Student: The target is an EfeO-type cupredoxin-like domain-containing protein from Geodermatophilaceae: MLVGCGGNGNGGGNGGDAAPVPEGIGEVTVAADGVQEVTVQTQDDYEFTPDRFTVAPGTVRLTVRNVATHMTHNLEFDEGEGPEAIDAGVDFLGPGQEKTIEFEVSVPGEHPFTCTFHTAQGQFGTMIVRQDG

The starting binder is a nanobody, numbered sequentially along its chain: DVQLVESGGGLVQPGGSLRLSCAASGRTSSISYMGWFRQAPGKEREFIGAIEWSSGTKYYALSEKGRFTISRDNSKNTLYLQMNSLRPEDTAVYYCAAIVRSPVTKVPYVYWGQGTLVTVSS

Predicted starting complex, target first:
């Protein structure tokens, strides 16, 4: 399911019984306005897809897309767990909803994030802000 | 700290109706969403629907077929679930949840009620 880089989680294997991850999910790209765009998916399980992705310092436009038919999810950066505070999050996604947030990061390091509906089930992920140079 | 108390559960015959209530107290000014979930024996907790508290905008599970309606009384910080045309498969413990986001810390918090049992049986 999730092997290697985000967005290429299906690039290492053909099939199995699970549906393929849609093209572009987890892939970090730079939009025409210079903003780093990434989509993270949630579904009818306890996982973020991908559960890790890497950005450079700068502006990030994060879309969280809940493709679940039954489950609600969110995505919240863990308070006090990164090199700087991220003043953004997605507090609620009903089945089939998506939301987009935009925020700035400037300090390299890791920002863990959590679905606070499913903390007991271990629904965690990490955004990595890479060092330049 | 938000406290949630559900009421209105009970035994009802198939085809009947029930109205559940969830009263919120405590730091209710920080509530961003309130919603209903249910958990049948041996199953995972299932989302029913939610209201965004400031706007009143409603969200229902995609599988919801219109038998259930959520509503609120903003002056009493109370969420309601009207359940009609009840079926035995609706038997579950029904939970109220409140999603709170502090404007200072930004840490989201989900508060759960203790649940109210609904049994649909002839």
């Amino acid at each position: 399911m999730l092997v290697g880089c985000g967005g290429n989680g299906n690039g290492g294997g053909n099939g199995g019984d699970a549906a393929p991850v849609p093209e572009g999910i987890g892939e970090v790209t730079v939009a025409a306005d210079g903003v780093q765009e990434v989509t993270v998916q949630t579904q009818d399980d306890y996982e973020f897809t991908p559960d890790r992705f890497t950005v450079a310092p700068g502006t990030v436009r994060l879309t969280v897309r809940n493709v679940a038919t039954h489950m609600t999810h969110n995505l919240e950066f863990d308070e006090g767990e990164g090199p700087e505070a991220i003043d953004a999050g997605v507090d609620f996604l009903g089945p089939g909803q998506e939301k987009t947030i935009e925020f700035e990061v400037s300090v390299p390091g890791e920002h863990p994030f959590t679905c606070t509906f499913h903390t007991a089930q271990g629904q965690f992920g990490t955004m990595i802000v890479r060092q330049d140079g | 700290d938000v406290q949630l108390v559900e009421s209105g559960g009970g035994l009802v015959q198939p085809g009947g109706s029930l109205r559940l209530s969830c009263a919120a107290s405590g730091r209710t000014s920080s509530i961003s969403y309130m919603g209903w979930f249910r958990q049948a024996p041996g199953k995972e907790r299932e989302f029913i629907g939610a209201i965004e508290w400031s706007s009143g905008t409603k969200y229902y599970a995609l599988s919801e077929k219109g038998r259930f309606t959520i509503s609120r009384d903003n002056s009493k910080n109370t969420l309601y679930l009207q359940m009609n045309s009840l079926r035995p498969e609706d038997t579950a413990v029904y939970y109220c949840a409140a999603i709170v986001r502090s404007p200072v810390t930004k840490v989201p918090y989900v508060y759960w009620g203790q649940g109210t049992l609904v049994t649909v049986s002839s």

Tutor: Every structure and outcome here comes from computing and comparing predicted interfaces, not from measurement.

Student: Tell me whether glutamate in place of Tyr33 in CDR1, with phenylalanine in place of Arg101 and histidine in place of Pro108 in CDR3, leaves predicted binding better or worse.

Tutor: Worse, so the start remains the running best. Neither binder is placed reliably on the target, so contacts cannot say which change matters.

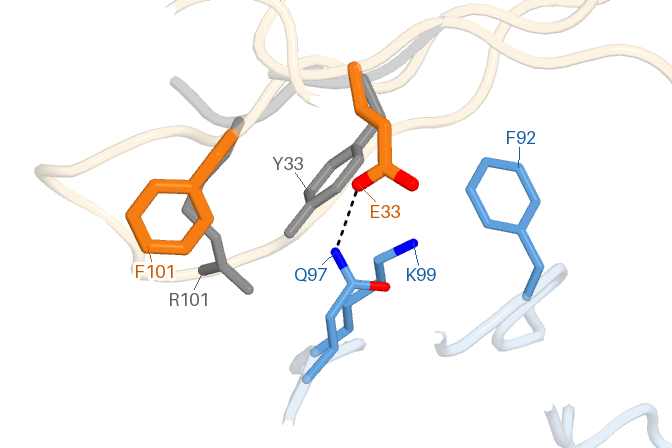
Glutamate in place of Tyr33 and phenylalanine in place of Arg101, overlaid near target Phe92, Gln97 and Lys99, with old side chains gray, new ones orange and target residues blue. Only one of the repeated predictions is pictured each time, with dashes for its possible hydrogen bonds; the text counts only contacts that most of the models share.

Student: Does aspartate in place of Glu52 in CDR2, with valine in place of Ile99 and lysine in place of Pro108 in CDR3, make a weaker binder?

Tutor: Yes, a weaker one is predicted. Two side chains shorten and a rigid proline gives way to a flexible, charged residue, but the docking is too uncertain to assign blame.

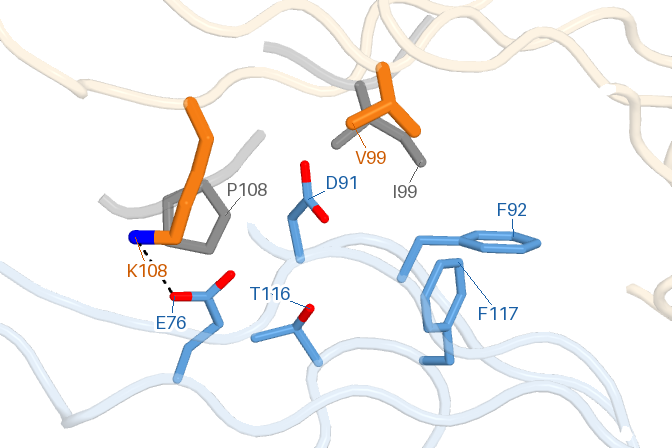
Lysine in place of Pro108 and valine in place of Ile99, with target Glu76, Asp91 and Phe117.

Student: Is binding enhanced by leucine in place of the binder's Tyr33?

Tutor: No, it is predicted to be essentially unaltered, and tyrosine stays. Leucine may supply similar hydrophobic bulk, though the binder's position remains unsettled.

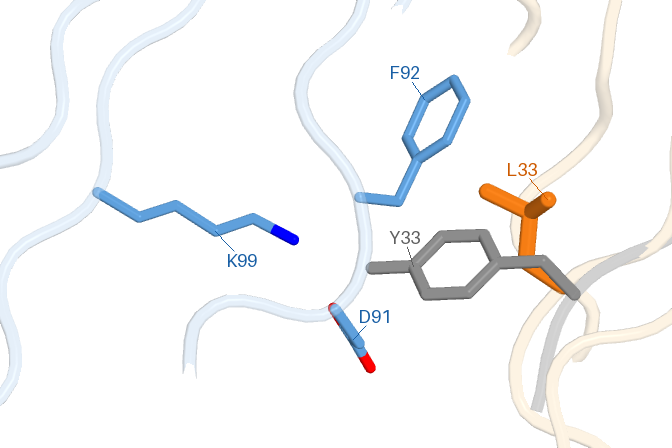
Leucine in place of Tyr33, with target Asp91, Phe92 and Lys99.

Student: Is arginine in place of Tyr59, in CDR2, better or worse than the running best?

Tutor: Worse, by prediction. An aromatic ring becomes a long, positive side chain, with no dependable contacts to explain the loss.

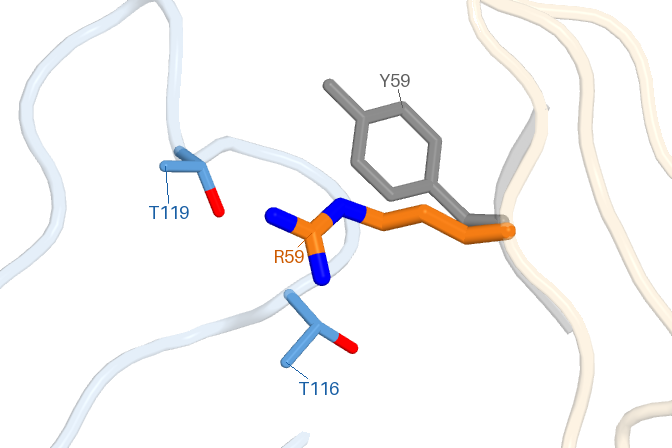
Arginine in place of Tyr59, overlaid near target Thr116 and Thr119.

Student: I wonder whether glutamate in place of Pro108 weakens the binder.

Tutor: Yes, modelled binding is weaker. Either freeing the CDR3 backbone or adding negative charge could be responsible; the uncertain placement leaves that open.

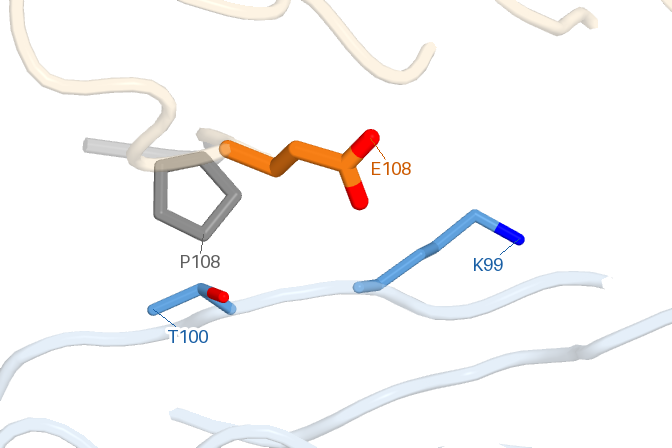
Glutamate in place of Pro108, overlaid near target Lys99 and Thr100.

Student: Does asparagine in place of the binder's Arg101 enhance binding?

Tutor: No, predicted binding is diminished. CDR3 loses reach and a positive charge, though no trustworthy contact links either to the result.

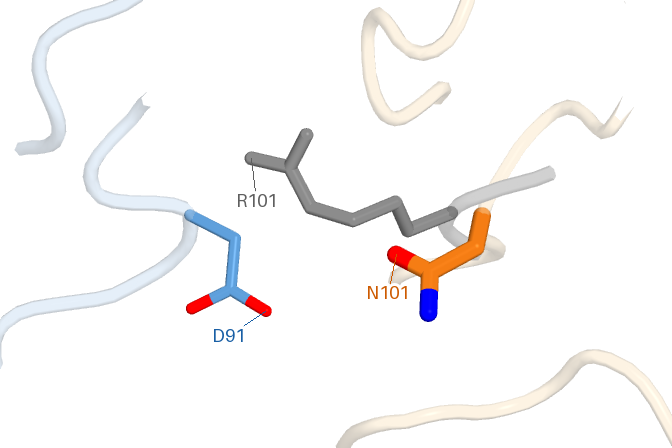
Asparagine in place of Arg101, overlaid near target Asp91.

Student: And tyrosine in place of that same Arg101, better or worse?

Tutor: Worse in the prediction, again without a settled position. Neither a small amide nor a large ring substitutes, which suggests that arginine's charge matters.

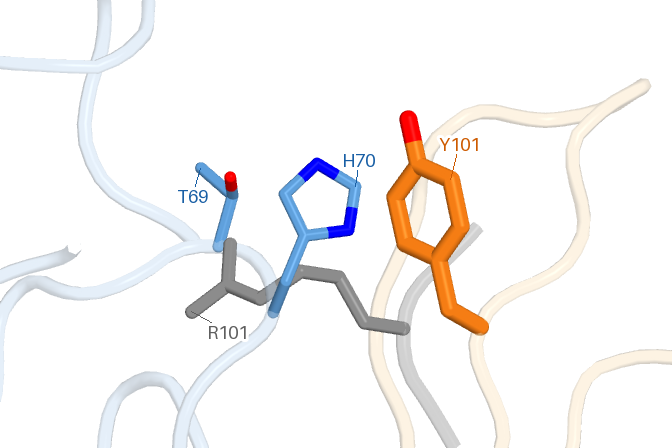
Tyrosine in place of Arg101, overlaid near target Thr69 and His70.

Student: Is the binder weaker with aspartate in place of Glu52, valine in place of Ile99 and tyrosine in place of Arg101?

Tutor: Yes, it is computed to be weaker, and contacts offer no explanation. The tyrosine is unfavorable alone, and the two shortened side chains do not rescue it.

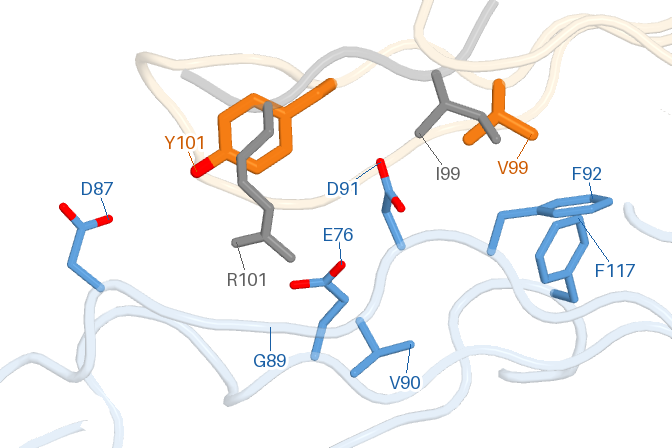
Valine in place of Ile99 and tyrosine in place of Arg101, with target Glu76, Asp91, Phe92 and Phe117.

Student: Is binding enhanced by lysine in place of the binder's Tyr33?

Tutor: No, it is expected to diminish. The docking stays doubtful, but since leucine is tolerated, this position may prefer hydrophobic bulk to a charge.

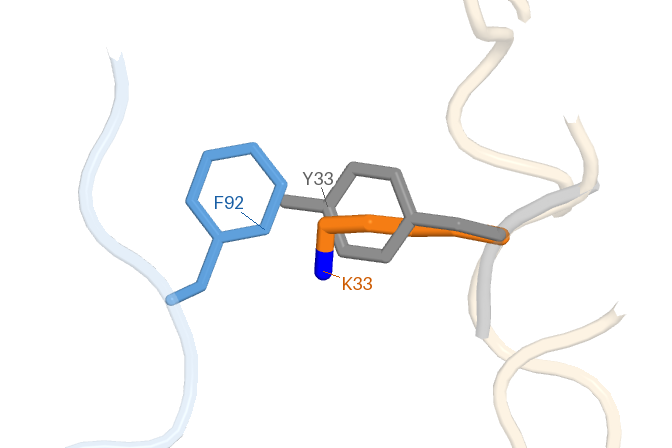
Lysine in place of Tyr33, overlaid near target Phe92.

Student: Tell me whether glycine in place of Pro103, in CDR3, leaves binding better or worse.

Tutor: Better, as predicted, and this design becomes the running best. The binder now takes a well-defined position, although Gly103 makes no lasting contact with the target. Proline restricts the backbone and glycine frees it, so the loop may fit its other residues to the target more easily.

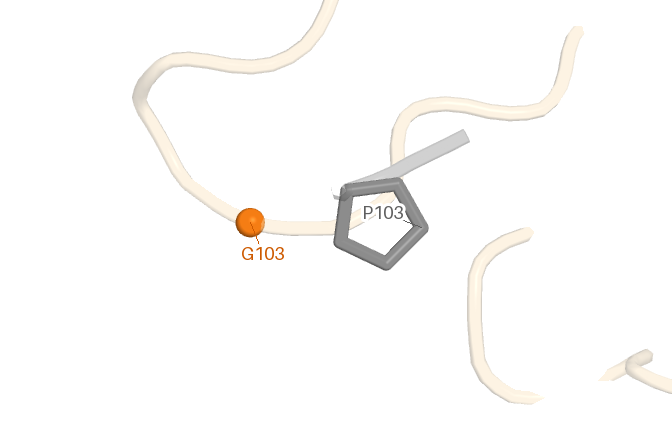
Glycine in place of Pro103, with no target residue near enough to draw.

Student: Keeping Gly103, is the binder weaker with tryptophan in place of Tyr33, methionine in place of Ile99 and tyrosine in place of CDR3's Thr105?

Tutor: Yes, far weaker by prediction. In the running best, Tyr33 lies against target Asp91 and Phe92 and hydrogen-bonds to target Lys99. Binder Ile99 rests on target Asp91, Phe92 and Phe117, while binder Thr105 has no regular partner. The defined position is now lost, perhaps because two fitted side chains are reshaped, though no single change can be blamed.

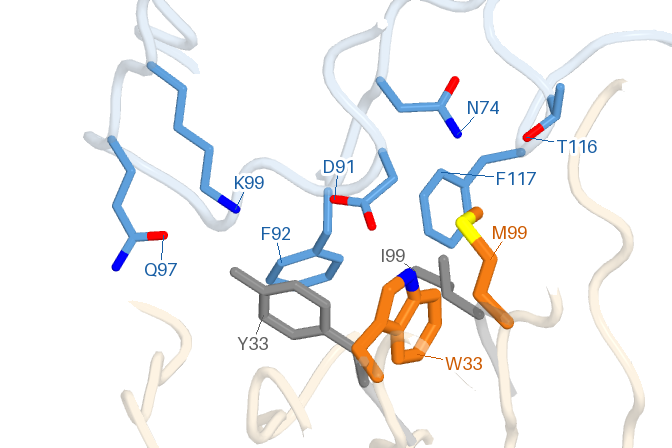
Tryptophan in place of Tyr33 and methionine in place of Ile99, with target Asp91, Phe92, Lys99 and Phe117.

Student: Does leucine in place of Ser32, in CDR1, enhance binding?

Tutor: No, modelled binding is diminished. Serine hydrogen-bonds to target Asp91, and with leucine the placement becomes unreliable. A larger, greasy side chain with no hydroxyl probably suits that carboxylate poorly.

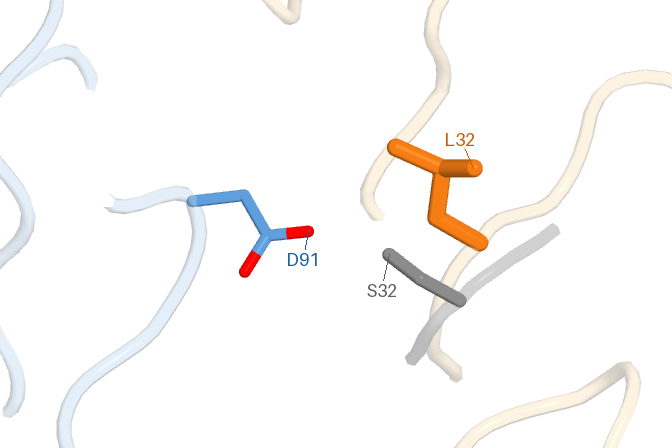
Leucine in place of Ser32, with target Asp91.

Student: Is the binder better or worse with tyrosine in place of Ser32, plus tyrosine in place of Val104 and asparagine in place of Pro108 in CDR3?

Tutor: Far worse, the prediction says, and no clear docking survives. Of the original residues, only Ser32 consistently touches the target, at Asp91. Disturbing that hydrogen bond is a plausible cause, but the CDR3 changes may contribute.

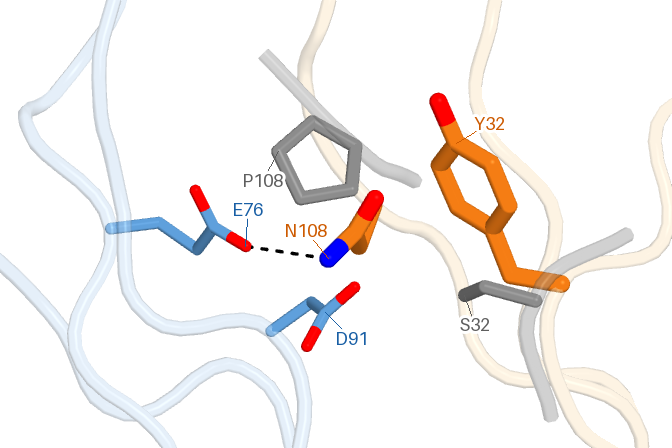
Asparagine in place of Pro108 and tyrosine in place of Ser32, with target Glu76 and Asp91.

Student: Might leucine in place of Arg101 make a weaker binder?

Tutor: Yes, predicted binding is far weaker. Arginine forms a salt bridge with target Asp91 in the running best. Leucine cannot, and the binder's position becomes uncertain. Lost charge would also fit the earlier results with asparagine and tyrosine.

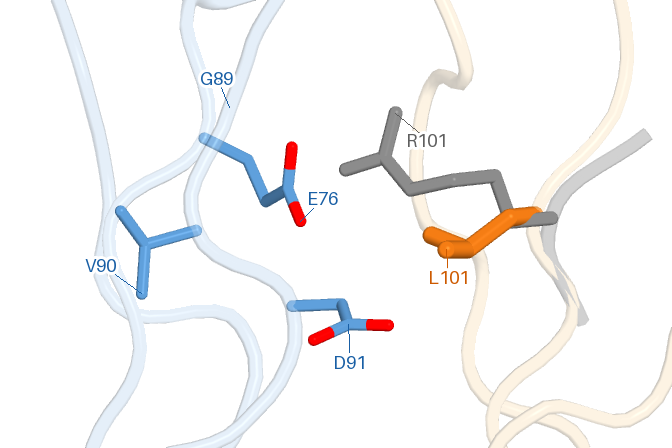
Leucine in place of Arg101, overlaid on the earlier design's pose near target Glu76, Gly89, Val90 and Asp91.

Student: Is binding enhanced by methionine in place of the binder's Pro108?

Tutor: No, computed binding is diminished. Proline has no persistent target contact, yet replacing it unsettles the docking. Since both neutral methionine and charged glutamate fare worse, its ring may help shape CDR3.

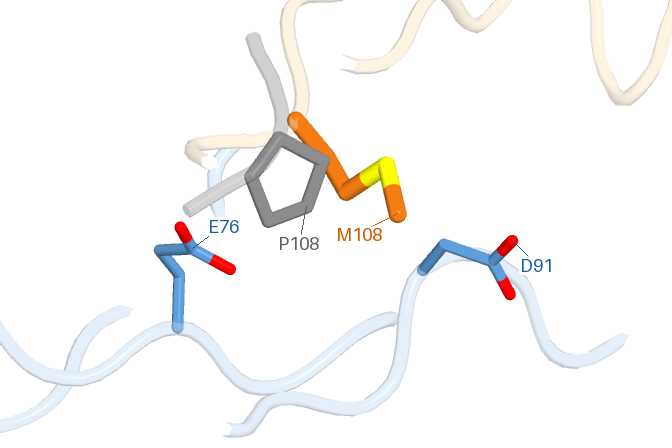
Methionine in place of Pro108, with target Glu76 and Asp91.

Student: Does alanine in place of Val110, in CDR3, leave binding better or worse?

Tutor: Far worse, by prediction. Valine sits against target Phe117, whereas the alanine design finds no convincing position. A lone methyl group is probably too small to cover that ring.

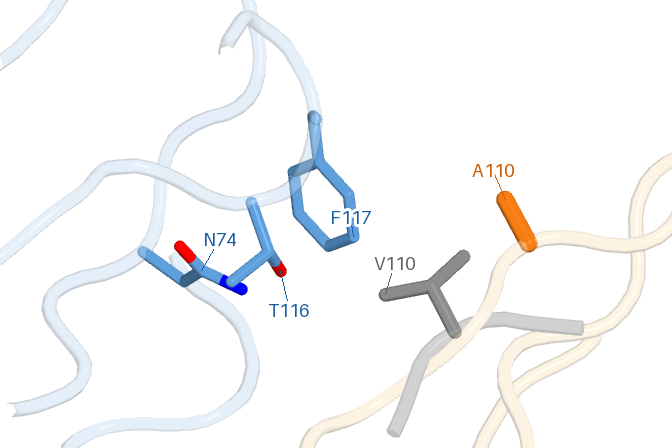
Alanine in place of Val110, with target Asn74, Thr116 and Phe117.

Student: I wonder whether phenylalanine in place of Tyr109, in CDR3, weakens the binder.

Tutor: It is predicted to be stronger, in fact, and joins Gly103 in the running best. Tyrosine only grazes target Glu79, and phenylalanine has no consistent target partner. The hydroxyl seems dispensable, but the contacts do not explain the gain.

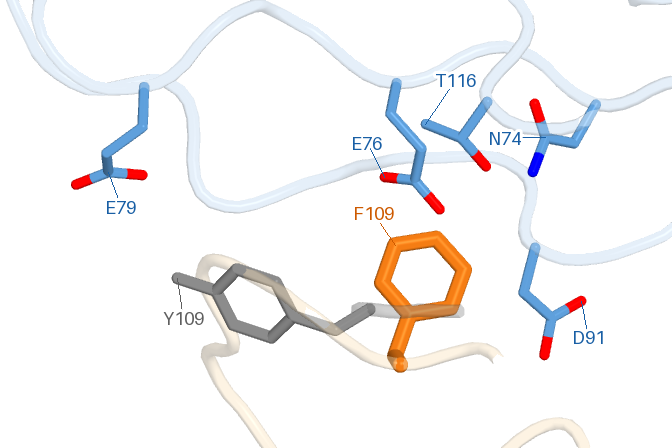
Phenylalanine in place of Tyr109, with target Asn74, Glu76 and Glu79.

Student: Is binding enhanced by glycine in place of Ser55 in CDR2, with aspartate in place of Val104 and isoleucine in place of Val110 in CDR3?

Tutor: Yes, predicted binding is greatly enhanced, and all three are kept. Binder positions 55 and 104 have no stable target contact before or after. Isoleucine retains valine's contact with target Phe117 and also reaches target Thr116. Elsewhere, binder Glu44 gains a hydrogen bond to target Gln121, while binder Ser102 gains one to target Glu76 and settles against target Gly89. Fuller packing at position 110 would fit alanine's poor showing, but the credit belongs to the combination.

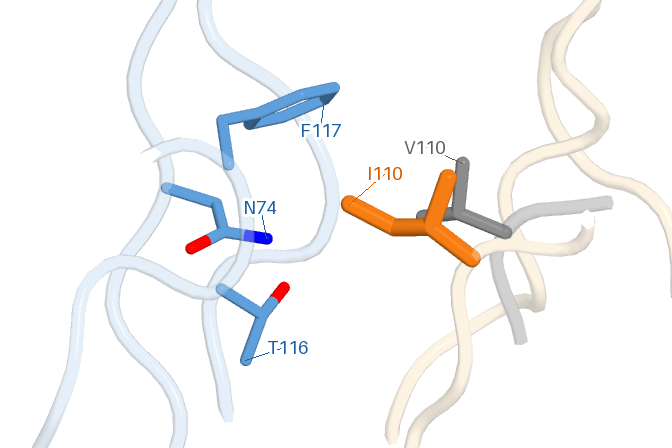
Isoleucine in place of Val110, with target Asn74, Thr116 and Phe117.

Student: Which design is best overall?

Tutor: That one, carrying Gly55, Gly103, Asp104, Phe109 and Ile110, with a confident interface and far better predicted binding than the start: DVQLVESGGGLVQPGGSLRLSCAASGRTSSISYMGWFRQAPGKEREFIGAIEWSGGTKYYALSEKGRFTISRDNSKNTLYLQMNSLRPEDTAVYYCAAIVRSGDTKVPFIYWGQGTLVTVSS

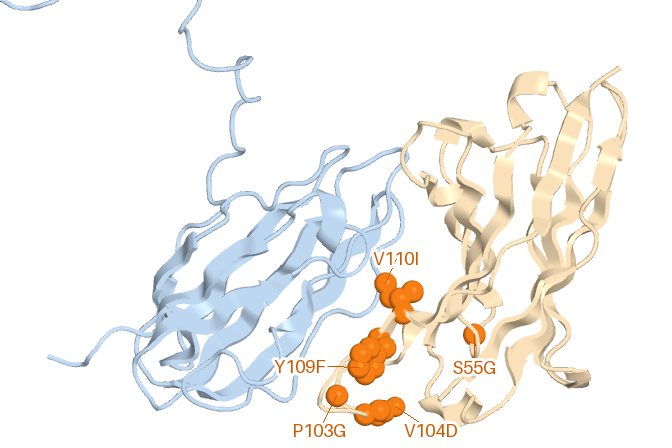
The whole final complex, with the target pale blue, the binder pale orange and side chains that differ from the start as orange spheres.

Student: What does this target want from a binder?

Tutor: The predictions favor hydrophobic cover for two target rings: Phe92, met by binder Tyr33, Phe47, Ala50 and Tyr59, and Phe117, met by binder Phe37, Ile99 and Ile110.

Around these, they favor hydrogen bonds from binder to target: Ser32 to Asp91, Tyr33 to Lys99, Tyr59 to Gln97, Glu44 to Gln121, and Ser102 to Glu76 and the Asp91 backbone. The framework also sets Ala61 against target His70 and pairs its Leu62 backbone with that of target Thr69.

In CDR3, they favor glycine at 103, proline at 108, phenylalanine at 109 and arginine at 101, although arginine's earlier salt bridge is not among the final design's main contacts. They argue against charge at binder positions 33 and 59, bulk at 32, a neutral residue at 101 and a smaller side chain at 110.